The binder covered a patch of the Kosakonia cysteine-rich CPCC domain-containing protein where a short acidic helix ran into a leucine and a phenylalanine, with largely polar loops alongside. Every structure and outcome here came from computational prediction, and none was confirmed by experiment.

The target sequence was: MKIEFTYKEVMDFIRLHTLFSKSVEERVEALVENGVIENNLPLEALKHSYNKYIHSNIIYSRLIKNSFWEAVVKEICDSDIIIIDHSDFEIRGVCCEACGYIVFESYDDALFEICPVCFWQNDGTKGGQFSGCNHCTLDDYKRTDEFEARIMNGKLRYVSHSGKGDEKR

The starting antibody Fv was: VH: QVQLVESGGGVVKPGGSLRVSCVVSGFTSSRKFMHWVRQAPGKGLEWVSSINSKGYRKNYAESVKGRFTISRDNAKNSLYLQMNSLRAEDTAVYYCARHEYKKGQYIFTGPWGQGTLVTVSS VL: QAVVTQPPSVSGAPGQRVIISCTGSGSNIGGFNYVHWYQQLPGTAPKLLIYGDNERPSGVPDRFSGSKSGTSASLAITGLQAEDEADYYCQSIGSGPRLVFGGGTKLTVL

The two are predicted to dock like this:
Amino acid sequence: MKIEFTYKEVMDFIRLHTLFSKSVEERVEALVENGVIENNLPLEALKHSYNKYIHSNIIYSRLIKNSFWEAVVKEICDSDIIIIDHSDFEIRGVCCEACGYIVFESYDDALFEICPVCFWQNDGTKGGQFSGCNHCTLDDYKRTDEFEARIMNGKLRYVSHSGKGDEKR
Amino acid sequence: QVQLVESGGGVVKPGGSLRVSCVVSGFTSSRKFMHWVRQAPGKGLEWVSSINSKGYRKNYAESVKGRFTISRDNAKNSLYLQMNSLRAEDTAVYYCARHEYKKGQYIFTGPWGQGTLVTVSS
Amino acid sequence: QAVVTQPPSVSGAPGQRVIISCTGSGSNIGGFNYVHWYQQLPGTAPKLLIYGDNERPSGVPDRFSGSKSGTSASLAITGLQAEDEADYYCQSIGSGPRLVFGGGTKLTVL
Repeated sequence: MKIEFTYKEVMDFIRLHTLFSKSVEERVEALVENGVIENNLPLEALKHSYNKYIHSNIIYSRLIKNSFWEAVVKEICDSDIIIIDHSDFEIRGVCCEACGYIVFESYDDALFEICPVCFWQNDGTKGGQFSGCNHCTLDDYKRTDEFEARIMNGKLRYVSHSGKGDEKR
Repeated sequence: QVQLVESGGGVVKPGGSLRVSCVVSGFTSSRKFMHWVRQAPGKGLEWVSSINSKGYRKNYAESVKGRFTISRDNAKNSLYLQMNSLRAEDTAVYYCARHEYKKGQYIFTGPWGQGTLVTVSS
Repeated sequence: QAVVTQPPSVSGAPGQRVIISCTGSGSNIGGFNYVHWYQQLPGTAPKLLIYGDNERPSGVPDRFSGSKSGTSASLAITGLQAEDEADYYCQSIGSGPRLVFGGGTKLTVL
């Protein structure tokens, strides 16, 4: 028996849980990287006044499958829940050129981004073209044992090819 | 139309600090891969720094690494360059610019603003 | 470090054809690494002239054309006009997410 939640309800819970779970070191990193505090004042990161800022910067990809988040809630709360919207068939985005998982929200978001599944840095290179960002060709990277290991669990988090639901003619 | 407006330039002494800003406006504004590019008087274009659409992946030219910090606030459609330990060779007009995806490729098209002049002199 | 080289100056008379070259070292220009061209009139910001080796944005006259072969790219300007007097820059991508600009070519219309 599964309790129904909306995607927003689950993600609000996850983001708040993430805020409470951050260590002092993680808070320092988040605030220093964004220039909110100086790197020589780490105890400043303990103050409640930064909670709203840190919370607002906890952002999870909307391209991650409901089943992943349902499993995260099970792990945190031991609760069996189902997300009633944001289905896999509604996920639209841009595929990683290497692994084909839909991991980017747009082509603008993809530029120079590292794929969260296979770690290919998307710089617009194709097939046999040498990639300066990755120091190899796309084709050679896809043949590595490292690539094969990295993509093994990708379908637990992301969909593939669903962003290509329209026929290509 | 998309517009880029740089501001915050001025005159500072060597060793000083200055922060320049770029505000993006228009219907298709924000969330692009963004760059700072500078041009010293009478010289060519020099890439300075870049930042990804979400603001966490930052890159710097070797000449400014450790002294300059790029950042962005997507809620305000704003791009920033904090410049510390300024040197005479940092004197330049600073432009913000962006990458676009067009016809299957990533291009550095702008739009270019008018820039903001930073002068480092004693 | 990777560089992209342009002649410092080129000149031509009105109505003539001029070519501005852009030469990379190794992987800067070649294969599918696109070359873009920018025009900078005196006192103004650079303006995109050619992208993707040979594509013209809307509003750029067809007397401007780009080409690429091997590690070299060219901007050709035909029917040269006085208002073409400007600095011209090529741009490619270096190692990682870095932009590489040529040193610029000053075009003088005689």

Residues are numbered sequentially along each chain, not by an antibody convention. At the outset, heavy R31, K32, N52, S53 and Y56 made polar contacts with the target's acidic residues. Heavy F33, H99, Y101 and Y106, with light I93 and P97, gathered around target Y107, L111 and F112.

The first variant, light I29->S in CDR-L1, was computed to be favorable and became the running best. The isoleucine had made no lasting contact, and the serine only grazed target F130, but nearby light N33 gained a hydrogen bond to the F130 backbone. The smaller side chain may have let the loop settle differently.

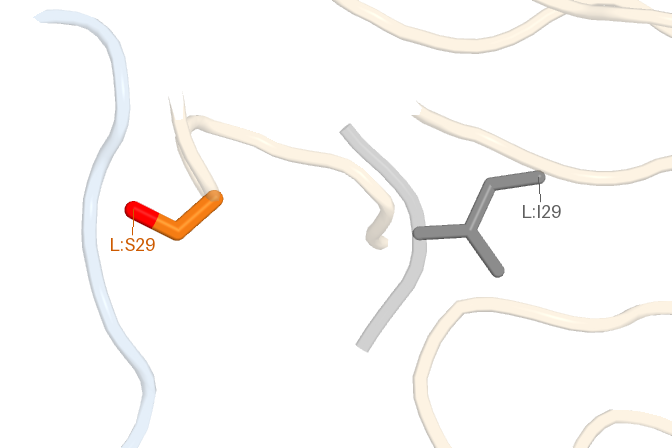
Light I29->S is shown with the old binder overlaid on the new pose, the old side chain gray and the new orange; target residues, blue in other close-ups, are too distant to appear. These views use one predicted model apiece and draw its polar contacts as dashes; some don't hold up in repeat predictions, and the text doesn't count them.

Light G31->I, in the same loop, was computed to be neutral and was not kept. The glycine had brushed target F130 and G132, whereas the isoleucine found no steady partner. Light F32 came to rest against F130 as light N33 lost its bond there, perhaps an even trade.

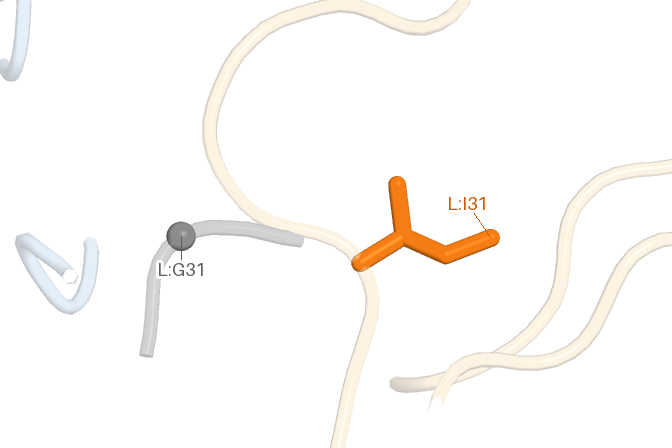
Light G31->I is shown with the old binder overlaid on the new pose and no target residue near enough to draw.

Together, heavy R31->D and Q105->Y were computed to be favorable, and both entered the running best. R31 had already lost its initial salt bridges and merely skimmed target D108, as did the aspartate. In CDR-H3, Y105 just reached target K126, where the glutamine had held nothing. New hydrogen bonds ran from the heavy Y101 and G104 backbones to target D108 and K126, respectively, and from heavy Y106 to target N122, although light N33 released target F130. A better-seated CDR-H3 seemed a plausible cause, but neither substitution was tested alone.

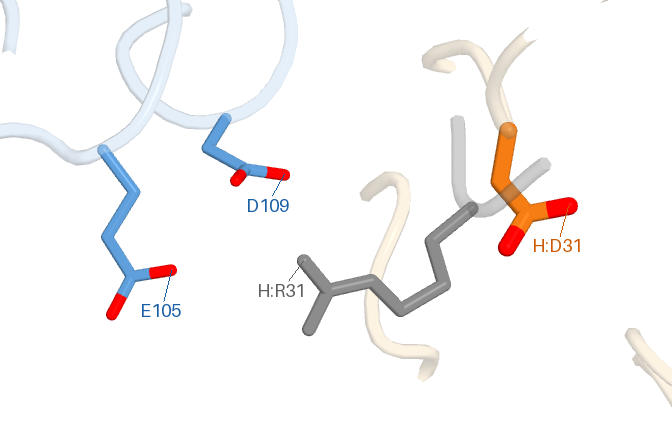
Heavy R31->D is shown with target E105 and D109.

Pairing heavy F33->L with heavy Y101->R was computed to be unfavorable, so the running best stood. The leucine kept target L111 but lost F112, while the arginine preserved the tyrosine's contacts with target Y107 and D108. Heavy K32, H99 and G104 also lost contacts, suggesting a general loosening that could not be assigned to either substitution.

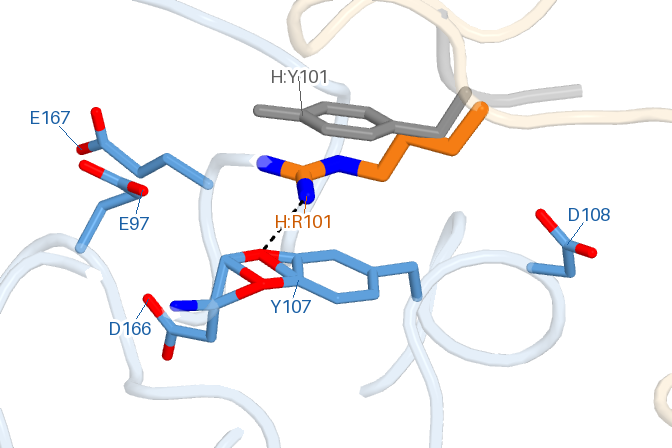
Heavy Y101->R is shown with target E97, Y107, D108, D166 and E167.

A variant carrying heavy Y106->I and light P97->S was computed to be strongly unfavorable and was dropped. The tyrosine had lain against target Y107, L111 and G124, hydrogen bonding to N122 and the Y107 backbone; isoleucine reached only L111 and F112. The serine replaced proline's packing against target F112 with a bond to its backbone. The pose shifted, possibly because a short aliphatic side chain could not supply tyrosine's mixture of packing and polar contacts.

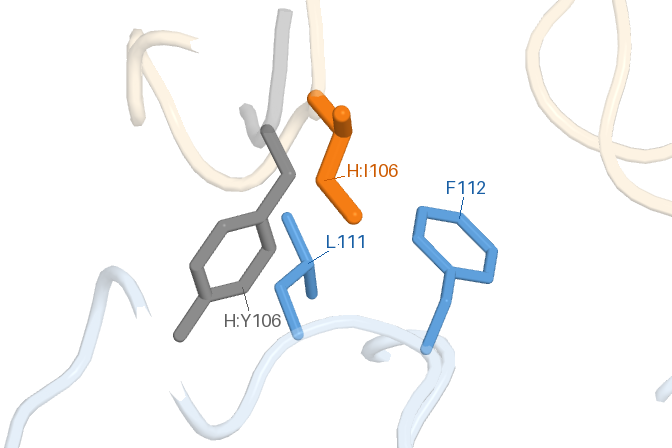
Heavy Y106->I is shown with target L111 and F112, the old binder overlaid on the new pose.

On its own, light G96->W in CDR-L3 was computed to be strongly unfavorable and was rejected. The glycine had sat just within reach of target C133, and with tryptophan the complex could not be placed reliably. There was probably too little room for an indole.

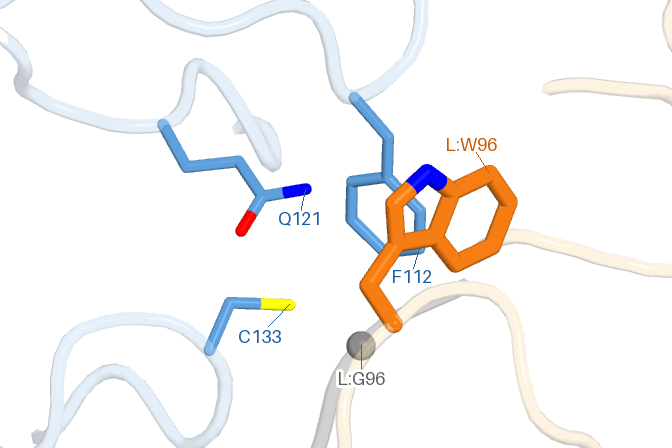
Light G96->W is shown with target F112, Q121 and C133.

Light F32->W with light G96->S was computed to make no real difference, leaving the running best unchanged. Position 32 kept its glancing contact with target F130 but lost Q129, and the serine grazed target C133 as glycine had. Position 96 thus appeared to accept a small side chain.

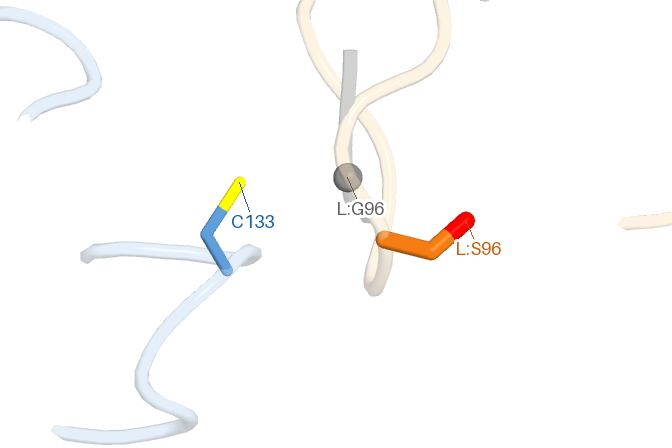
Light G96->S is shown beside target C133.

The combination of heavy F33->I and light G94->V was computed to be strongly unfavorable and was discarded. The pose moved: the isoleucine met target D108 and L111 instead of L111 and F112, and position 94 brushed target Q121 instead of C133. Light N33 also lost its packing against target T125. A branched valine might have distorted CDR-L3, though the pair left the cause open.

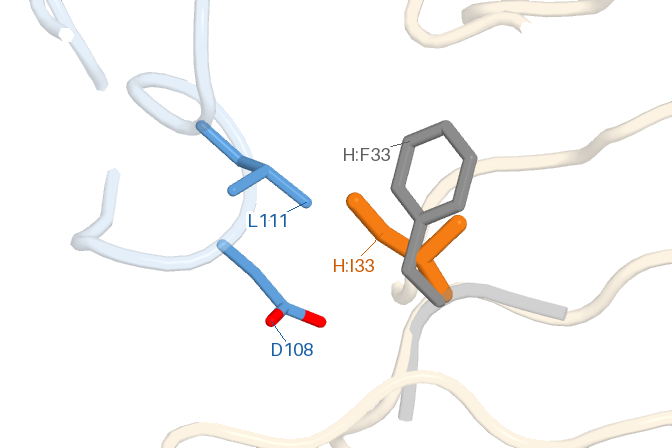
Heavy F33->I is shown with target D108 and L111, the old binder overlaid on the new pose.

Heavy F33->A alone was computed to be neutral and was not adopted. Alanine gave up the ring's packing against target L111 and F112 and scarcely reached D109. Contacts elsewhere were reshuffled, with gains from heavy S53 to target D109 and heavy Y101 to target D108 perhaps compensating. The ring therefore looked dispensable, and its loss alone could not explain the earlier leucine and isoleucine variants.

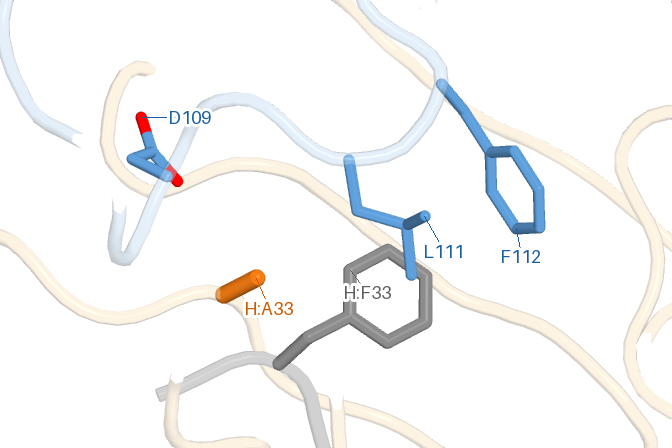
Heavy F33->A is shown with target D109, L111 and F112.

Heavy Y106->F with light F32->L was computed to be unfavorable and was set aside. The phenylalanine packed against target L111, D123 and G124 but lacked the tyrosine's hydrogen bonds, and the backbone bonds from heavy Y101 and G104 disappeared too. The leucine remained peripheral, near target F130. The missing hydroxyl was the likelier cause, although it was not isolated.

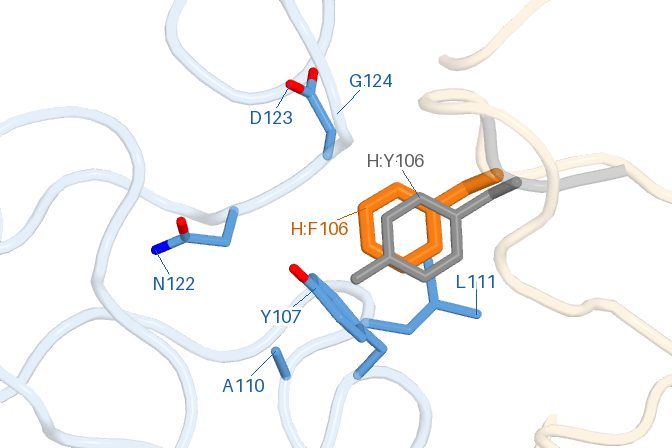
Heavy Y106->F is shown with target Y107, A110, L111, N122, D123 and G124.

When heavy Y106->N accompanied light P97->A, the result was computed to be strongly unfavorable, and neither was retained. No reliable pose emerged, so the new contacts could not be read. Both side chains shrank, presumably removing nonpolar surface that had covered target Y107, L111 and F112.

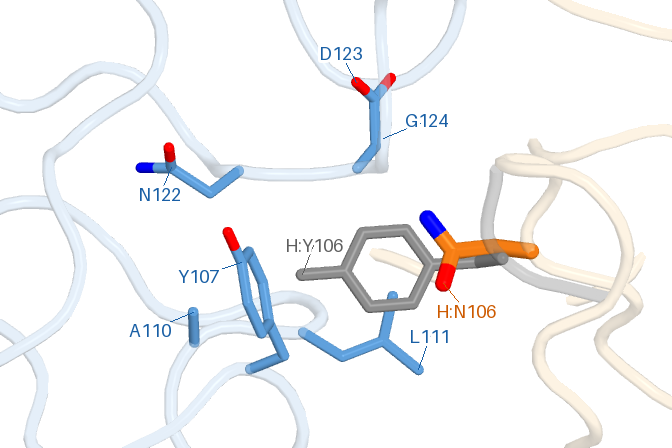
Heavy Y106->N is shown with target Y107, A110, L111, N122, D123 and G124.

The substitution light Y34->F was computed to be neutral, and tyrosine stayed. The ring still lay against target Q129 and now also met K126, suggesting that this hydroxyl contributed little.

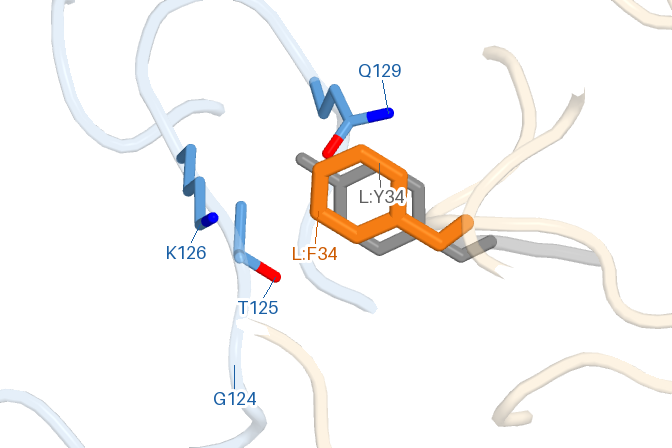
Light Y34->F is shown with target G124, T125, K126 and Q129.

For heavy H99->V, the computed effect was negligible, and the running best held. Valine covered target L111 as histidine had. Heavy F108 gained packing against target L111 and F112, possibly offset by contacts lost from heavy Y101 and light N33.

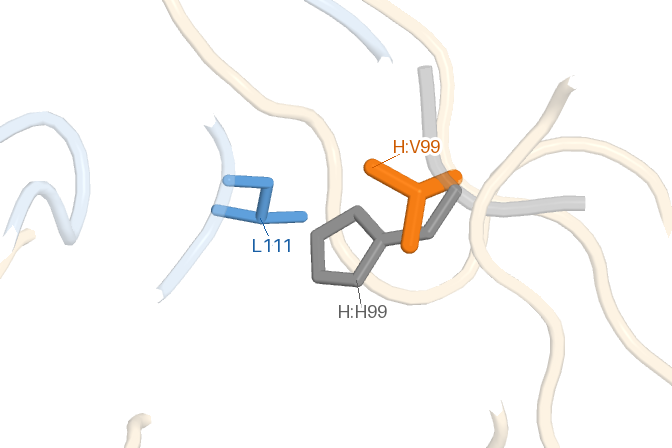
Heavy H99->V is shown beside target L111.

Light N33->S with light R98->S was computed to be favorable and became the running best. Like the asparagine, S33 packed against and hydrogen bonded to target T125, but it exchanged a bond to the D123 backbone for a backbone-to-backbone bond with F130. S98 grazed target F112, where arginine had made no stable contact. Heavy K32 lost its packing against target D108, and heavy N52 its bond to target E113. A shorter residue at light 33 may have brought the backbones together, but the credit belonged to the pair.

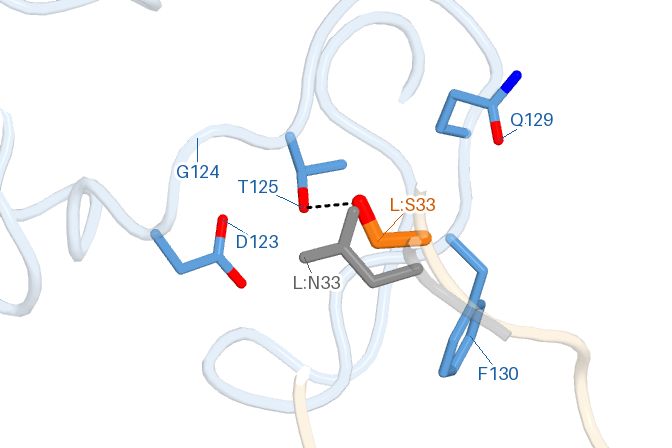
Light N33->S is shown with target D123, G124, T125, Q129 and F130.

That variant was the best overall, carrying heavy R31->D and Q105->Y with light I29->S, N33->S and R98->S. It was computed to be far more favorable than the start, with moderate confidence in its predicted interface.

Its sequence was: VH: QVQLVESGGGVVKPGGSLRVSCVVSGFTSSDKFMHWVRQAPGKGLEWVSSINSKGYRKNYAESVKGRFTISRDNAKNSLYLQMNSLRAEDTAVYYCARHEYKKGYYIFTGPWGQGTLVTVSS VL: QAVVTQPPSVSGAPGQRVIISCTGSGSNSGGFSYVHWYQQLPGTAPKLLIYGDNERPSGVPDRFSGSKSGTSASLAITGLQAEDEADYYCQSIGSGPSLVFGGGTKLTVL

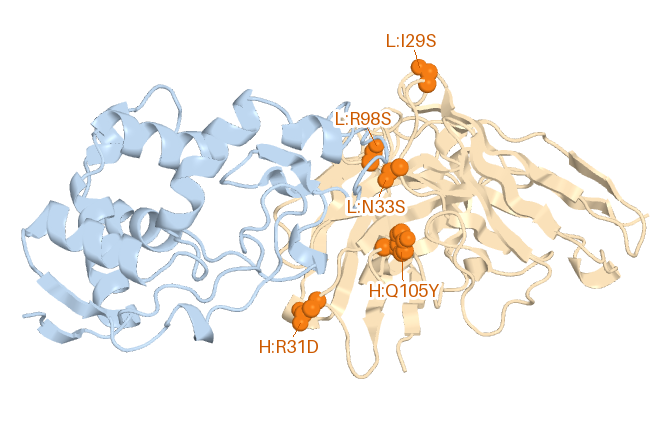
The whole final complex is shown with the target pale blue, the binder pale orange and the side chains that differ from the start as orange spheres.

For this target, the predictions favored a tyrosine at heavy 106, offering both a ring and a hydrogen bond beside target Y107, L111 and G124. Heavy Y101 added packing against target Y107, and nonpolar light I93 and P97 covered target F112. Basic heavy K32, K54 and R57 met the acidic residues, while heavy D31 and Y105 were favored as a pair. In the light chain, the predictions preferred serine at 29 and jointly at 33 and 98, and accepted either aromatic ring tried at 34. Heavy 33 tolerated alanine, and heavy 99 valine. They argued against bulk at light 96 and, on the evidence of paired substitutions only, against replacing heavy Y106, light G94 or light P97.